Editing a minibinder against the phosphopantetheinyl transferase Npt

The starting design was a 63-residue helical minibinder that sat against Npt, a 4'-phosphopantetheinyl transferase from Nocardia iowensis, using its first two helices and a loop near its C-terminus. All structures and effects on binding here are a model's computed estimates, presumably reasonable but not measured.

Target sequence: MIETILPAGVESAELLEYPEDLKAHPAEEHLIAKSVEKRRRDFIGARHCARLALAELGEPPVAIGKGERGAPIWPRGVVGSLTHCDGYRAAAVAHKMRFRSIGIDAEPHATLPEGVLDSVSLPPEREWLKTTDSALHLDRLLFCAKEATYKAWWPLTARWLGFEEAHITFEIEDGSADSGNGTFHSELLVPGQTNDGGTPLLSFDGRWLIADGFILTAIAYA

Starting binder: MEKVFTAKDKELIEFYLKHLRNIGFDEFNAIDVEEMSDEELRELVKELKEMYAEYMPGFKVEV

Backbone model:
Amino acid sequence: MIETILPAGVESAELLEYPEDLKAHPAEEHLIAKSVEKRRRDFIGARHCARLALAELGEPPVAIGKGERGAPIWPRGVVGSLTHCDGYRAAAVAHKMRFRSIGIDAEPHATLPEGVLDSVSLPPEREWLKTTDSALHLDRLLFCAKEATYKAWWPLTARWLGFEEAHITFEIEDGSADSGNGTFHSELLVPGQTNDGGTPLLSFDGRWLIADGFILTAIAYA
Amino acid sequence: MEKVFTAKDKELIEFYLKHLRNIGFDEFNAIDVEEMSDEELRELVKELKEMYAEYMPGFKVEV
Repeated sequence: MIETILPAGVESAELLEYPEDLKAHPAEEHLIAKSVEKRRRDFIGARHCARLALAELGEPPVAIGKGERGAPIWPRGVVGSLTHCDGYRAAAVAHKMRFRSIGIDAEPHATLPEGVLDSVSLPPEREWLKTTDSALHLDRLLFCAKEATYKAWWPLTARWLGFEEAHITFEIEDGSADSGNGTFHSELLVPGQTNDGGTPLLSFDGRWLIADGFILTAIAYA
Repeated sequence: MEKVFTAKDKELIEFYLKHLRNIGFDEFNAIDVEEMSDEELRELVKELKEMYAEYMPGFKVEV
């Protein structure tokens, strides 16, 4: 699923079923020593996907630590992103020479909990939701796109990005009652100076997919 | 009168927790909402309100 919304040069892996007897890399165990079982499975599953994707880049199956704000620590010269939700986990990775950052997110294809939309959306985004005739849960898609935006933003800035600090616009290329795909644009509403010596961030372009009861969003920023 | 948490309340609490975990607050990985008493959930909601007020101004935690 996720490979269809990632450009060439990004390697990915995903698992819809959790293989029995997956274990953390020995050097990762300390990161989940206090986690409840469901959180342990989330961590182990996503990093298993990461190691599968790293193998496609020609990288060994290394431990993937946690940096500031829980950001995964990738091998030198690699960028990537992890995601999970109930019944789904994935990773995407690429060479830093090809992409400055990657952000991915996975969500269940269901509406946001009551009261959440106002906290995660801007007035023009809420207007688009009201005026767009679709059976898809576009409110949750909006949230999913904002999560992917934050994940692409953080590695380059080490600064917070609030939900109100990105304006997401969508294009629906194909859609039915329970599946669809398209693009999104994230306009960054705050200064985008980066820590990598590259041009400041102004916006991201991404793709979305709704399939098999999941919402997926992806940004690969060059 | 003390609040009793419904299944919908717990779903909302788990949504707030998941988001905090996704942005790096590892302490919430030790929490299992389904195993918590109503008193424990009240204290958790207080903590969630404080966290969101500090890190995500404009995001209201209402349970």

On binder helix 1, Phe15 lay among the target's Leu112, Pro113, Val116 and Phe143, while Glu14 and Lys18 formed salt bridges with target Arg39 and Glu107, respectively. On helix 2, Asp26 paired with target Lys66, and Asn29 made a backbone hydrogen bond to target Val36. The binder's loop placed Met56 against target Trp160 and Phe59 against target Ser119, Val120 and Phe163. Each variant was made from, and compared with, the best design so far, called the reference.

Variant 1. L17M replaced a helix 1 leucine that had no lasting contact with the target. It scored slightly above the starting design and became the reference. The methionine found no steady partner either, and binder Lys18 lost its salt bridge to target Glu107, so the contacts did not explain the gain.

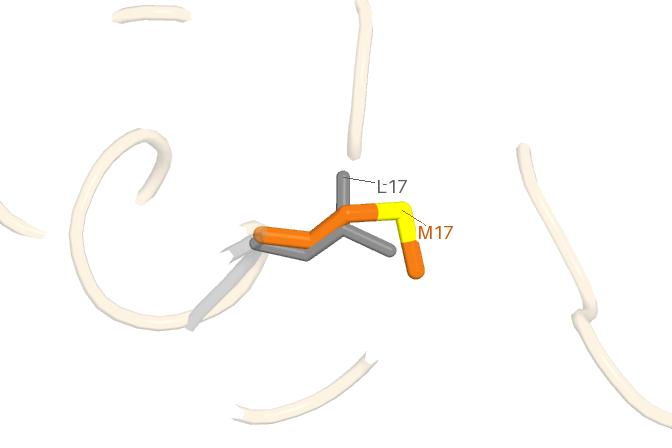
L17M is shown with the old side chain gray and the new one orange; target residues, blue in close-ups, are too distant to appear here. Dashes in these pictures mark polar contacts in a single prediction; a bond that most other predictions lack is treated as absent in the text.

Variant 2. K8N removed a lysine paired with target Glu114, and F59Y added a hydroxyl to the ring lying against target Ser119, Val120 and Phe163. The pair came out far behind in the prediction and was dropped. Tyr59 kept those neighbours, but Asn8 had no stable contact, and binder Met56 left target Trp160. The lost salt bridge or a hydroxyl in a largely nonpolar patch could have been responsible, but the edits were not tested separately.

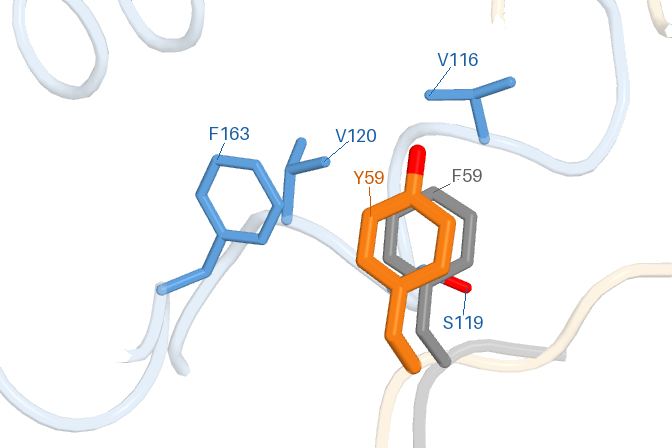
F59Y is shown with target Val116, Ser119, Val120 and Phe163.

Variant 3. A30I enlarged a helix 2 alanine that only grazed target Lys34, Ser35 and Val36. The edit was computed to be unfavorable. Ile30 rested against target Lys34, but the adjacent binder Asn29 lost its packing with target Ser35 and Arg39, and binder Met56 came off target Trp160. The branched side chain probably shifted the binder, at a cost that new helix 1 contacts did not repay.

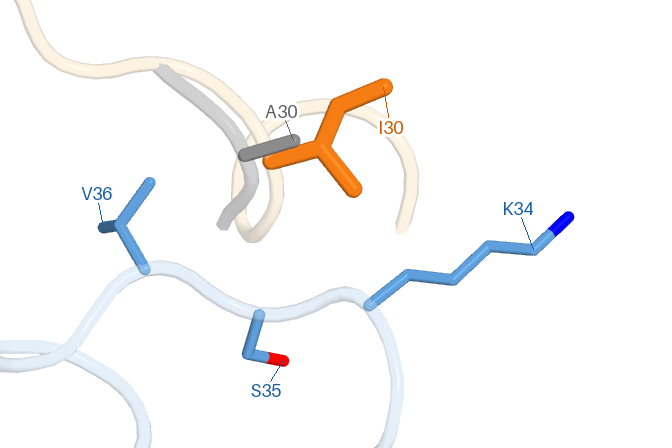
A30I is shown beside target Lys34, Ser35 and Val36.

Variant 4. N29Q lengthened the asparagine that lay against target Ser35 and Arg39 and bonded through its backbone to Val36. This variant was predicted to bind more weakly than the reference. Gln29 kept the backbone bond and the Ser35 contact but lost Arg39, and binder Lys60 lost its hydrogen bond to target Ser119. Since the amide was retained, the extra methylene was the likely misfit.

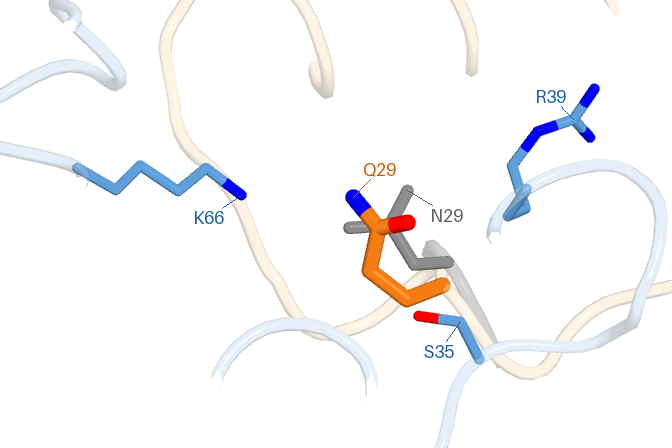
N29Q is shown with target Ser35, Arg39 and Lys66.

Variant 5. N22S shortened a helix 1 residue in marginal contact with target Arg69, His84 and Glu147. It was slightly superior by the score and was carried forward. Ser22 still only brushed Arg69 and Glu147. A smaller polar side chain may have fitted more easily, though no new contact accounted for the difference.

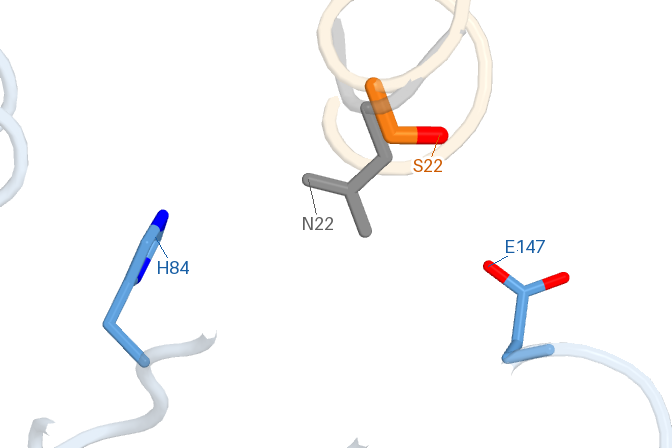
N22S is shown near target His84 and Glu147.

Variant 6. N29D put a negative charge on the residue that contacted target Ser35, Val36 and Arg39. It scored far below the reference. Asp29 kept Ser35 and the backbone bond to Val36, yet lost Arg39 instead of pairing with it. The salt bridges from binder Glu14 to target Arg39 and from binder Asp26 to target Lys66 also disappeared. Another carboxylate may have upset this network, even though the nearby target surface was basic.

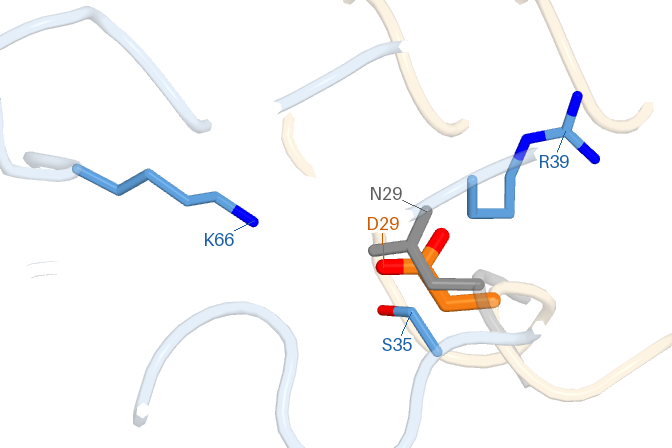
N29D is shown with target Ser35, Arg39 and Lys66.

Variant 7. R21E reversed the charge of an arginine lying against the like-charged target Arg39, and N29Q again extended the asparagine beside target Ser35, Val36 and Arg39. The combination was inferior by the score. Glu21 did form a salt bridge with Arg39, and Gln29 hydrogen-bonded to Ser35, but position 29 again lost its Arg39 contact. As N29Q had been unfavorable alone, it was the likelier culprit, and the value of R21E by itself remained unknown.

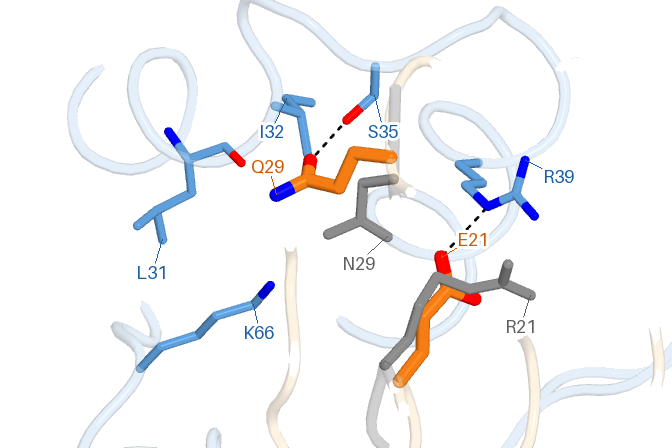
R21E and N29Q are shown with target Leu31, Ile32, Ser35, Arg39 and Lys66.

Variant 8. R21Q neutralized the arginine next to target Arg39, while F59D replaced the ring that covered target Ser119, Val120 and Phe163. Predicted binding was much weaker. Gln21 hydrogen-bonded to Arg39, although binder Asn29 lost its packing there. Asp59 stayed against Phe163 and bonded to its backbone, but gave up Ser119 and Val120 and sat close to the negative target Glu164. Lost nonpolar burial and charge repulsion at position 59 were plausible causes, though neither edit was isolated.

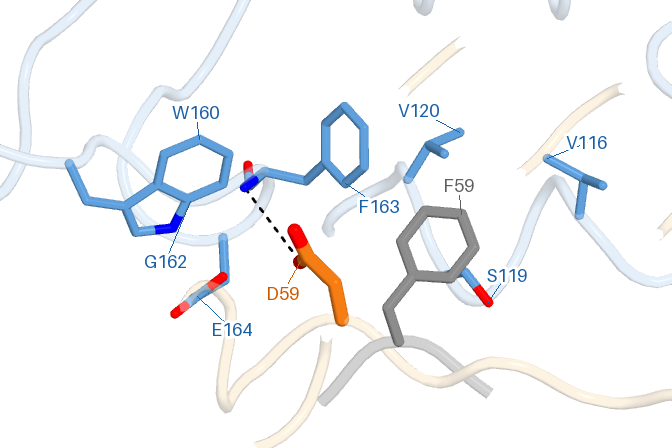
F59D is shown amid target residues including Ser119, Val120, Phe163 and Glu164.

Variant 9. I23Q put an amide in place of the helix 1 isoleucine that leaned on target Tyr150 and Trp160. It came out about level in the prediction and was not kept. Gln23 lost Trp160 but hydrogen-bonded to Tyr150, while binder Pro57 picked up a Trp160 contact. These gains perhaps offset the losses, which included binder Glu14's salt bridge to target Arg39.

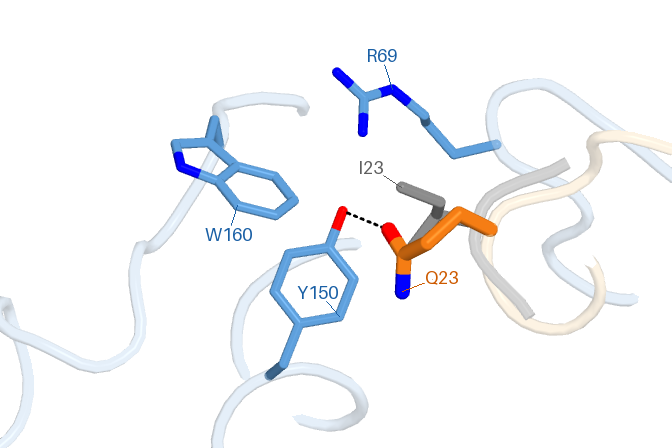
I23Q is shown with target Arg69, Tyr150 and Trp160.

Variant 10. D32E lengthened a binder loop aspartate that scarcely reached target Val36. The edit was computed to be roughly neutral, and the reference stood. Glu32 made fuller contact with Val36, while binder Leu12 left target Pro113 and binder Lys18 lost a hydrogen bond to the backbone of target His84. The longer reach apparently brought no net benefit.

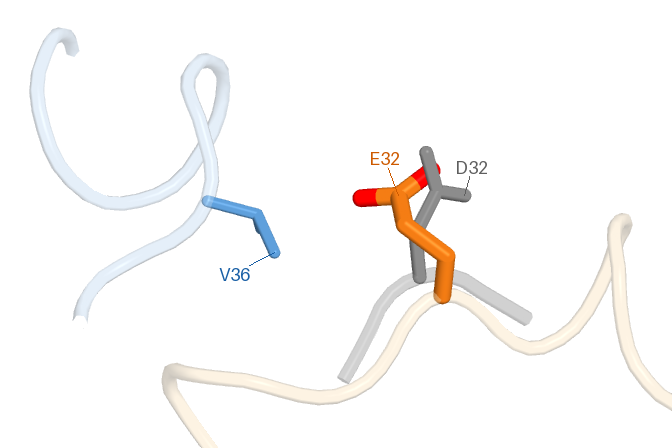
D32E is shown next to target Val36.

Variant 11. H19Q replaced a helix 1 histidine resting on target Phe163, while E47I in helix 3 and E62K near the C-terminus changed glutamates with no steady target contact. Together they came out slightly ahead in the prediction, and all three entered the reference. Gln19 lay against target Phe143 instead, and Ile47 and Lys62 stayed off the interface. Either the new fit or the binder's reduced negative charge might have helped, so no single edit could be credited.

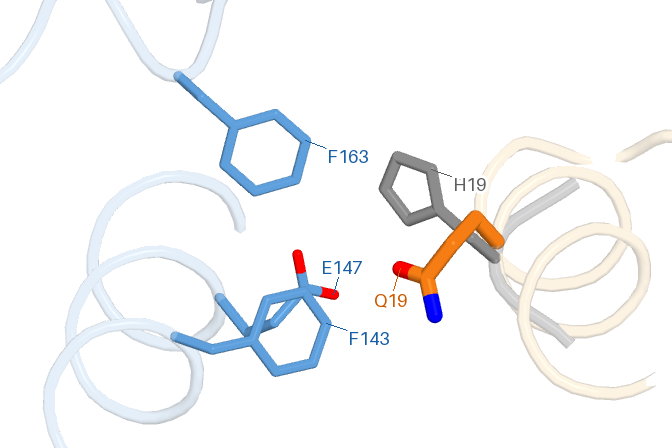
H19Q is shown with target Phe143, Glu147 and Phe163.

Variant 12. E35K reversed the charge of a binder loop glutamate that had no regular partner on the target. It scored about the same as the reference and was not retained. Lys35 also lacked a partner, and a salt bridge gained between binder Lys8 and target Glu114 brought no evident advantage. Simply making the binder more positive did not appear to be enough.

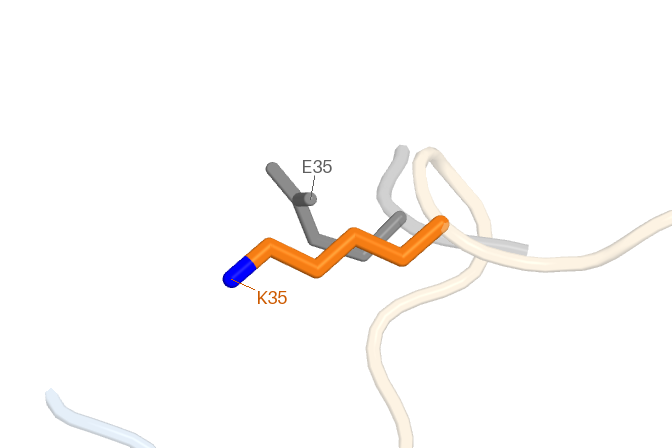
E35K is shown with no target residue near enough to draw.

Variant 13. M56I, G58L and K60L changed the C-terminal loop, where Met56 touched target Trp160, Gly58 skimmed target Ser119, and the Lys60 backbone hydrogen-bonded to that serine. The set was computed to be strongly unfavorable. Leu58 met target Asp118 and Ser119, but Ile56 and Leu60 made no lasting contact. The binder's unedited Phe59 also lost its hold on target Ser119, Val120 and Phe163. The edits probably reshaped the loop and unseated the ring, though their individual shares were unclear.

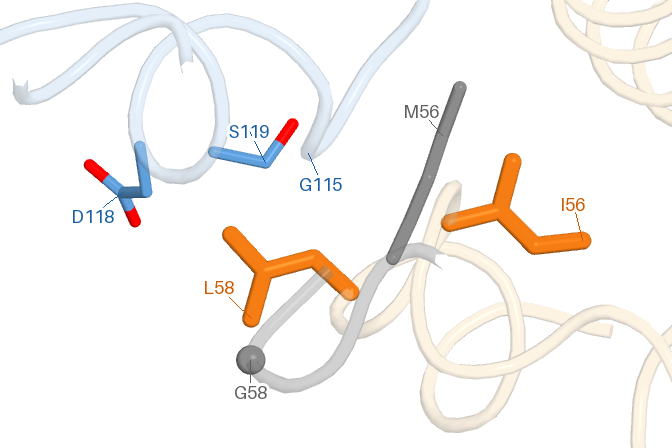
G58L and M56I are shown with target Gly115, Asp118 and Ser119, with the old binder overlaid on the new pose.

Variant 14. G58S alone gave a side chain to the loop glycine that lightly touched target Ser119. It was probably inferior by the score, so glycine stayed. Ser58 formed a hydrogen bond to target Glu164, which did not explain a loss. If the effect was real, the loop may have preferred a backbone shape that glycine adopts more easily.

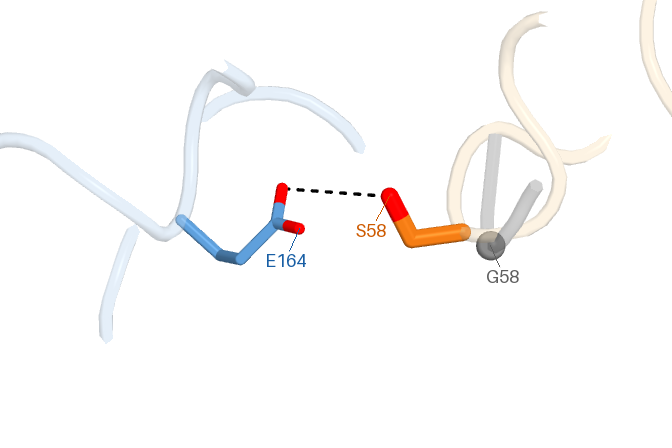
G58S is shown with target Glu164.

Variant 15. L12A trimmed a helix 1 leucine that rested on target Pro113, and E34D shortened a loop glutamate without steady target contact. This variant was predicted to bind more tightly and became the reference. Ala12 hardly reached Pro113, but the binder's Tyr16 and Phe59 both gained contact with target Val116. Less bulk at position 12 may have let those rings settle closer, although a contribution from E34D could not be excluded.

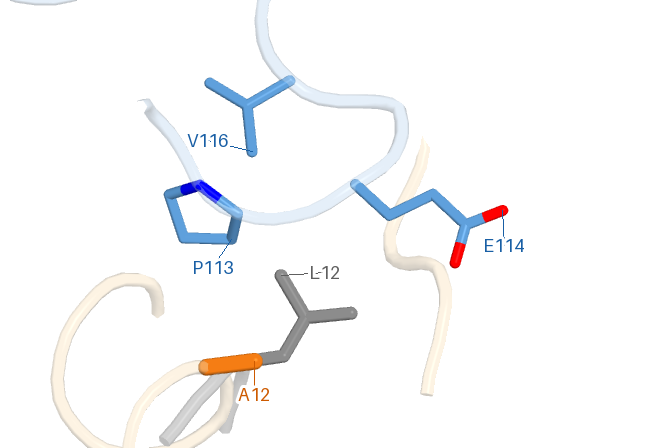
L12A is shown with target Pro113, Glu114 and Val116.

The best design overall was variant 15, which carried L12A, L17M, H19Q, N22S, E34D, E47I and E62K. It scored far above the starting design, and its interface was predicted with confidence.

Final binder: MEKVFTAKDKEAIEFYMKQLRSIGFDEFNAIDVDEMSDEELRELVKILKEMYAEYMPGFKVKV

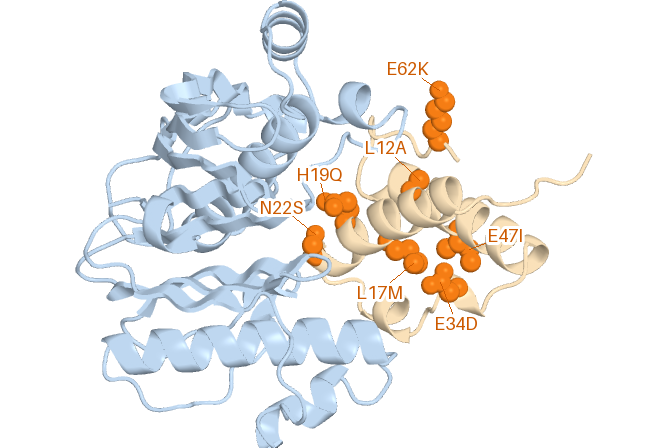
The final complex is shown with the target pale blue, the binder pale orange and the side chains that differ from the start as orange spheres.

For this target, the predictions favored a binder with aromatic rings on the nonpolar surface around target Val116. Binder Phe15 reached target Leu112, Pro113 and Phe143, with Tyr16 alongside, although neither binder residue was varied. Binder Phe59 covered target Val120 and Phe163, in a loop that did best with Met56 on target Trp160, glycine at 58 and the Lys60 backbone bonded to target Ser119. On the basic patch, the favored design kept a short, neutral asparagine at binder position 29, with the acids Glu14 and Asp26 paired to target Arg39 and Lys66.

The predictions also leaned toward small side chains at binder positions 22 and 30 and, on the weaker evidence of combined edits, alanine at 12 and glutamine at 19. Position 23 tolerated isoleucine or glutamine. They argued against glutamine or aspartate at 29, branched bulk at 30, and the combinations that made 59 more polar or rebuilt its loop. A new hydrogen bond or salt bridge was no assurance of tighter predicted binding, particularly when existing contacts were lost along the way.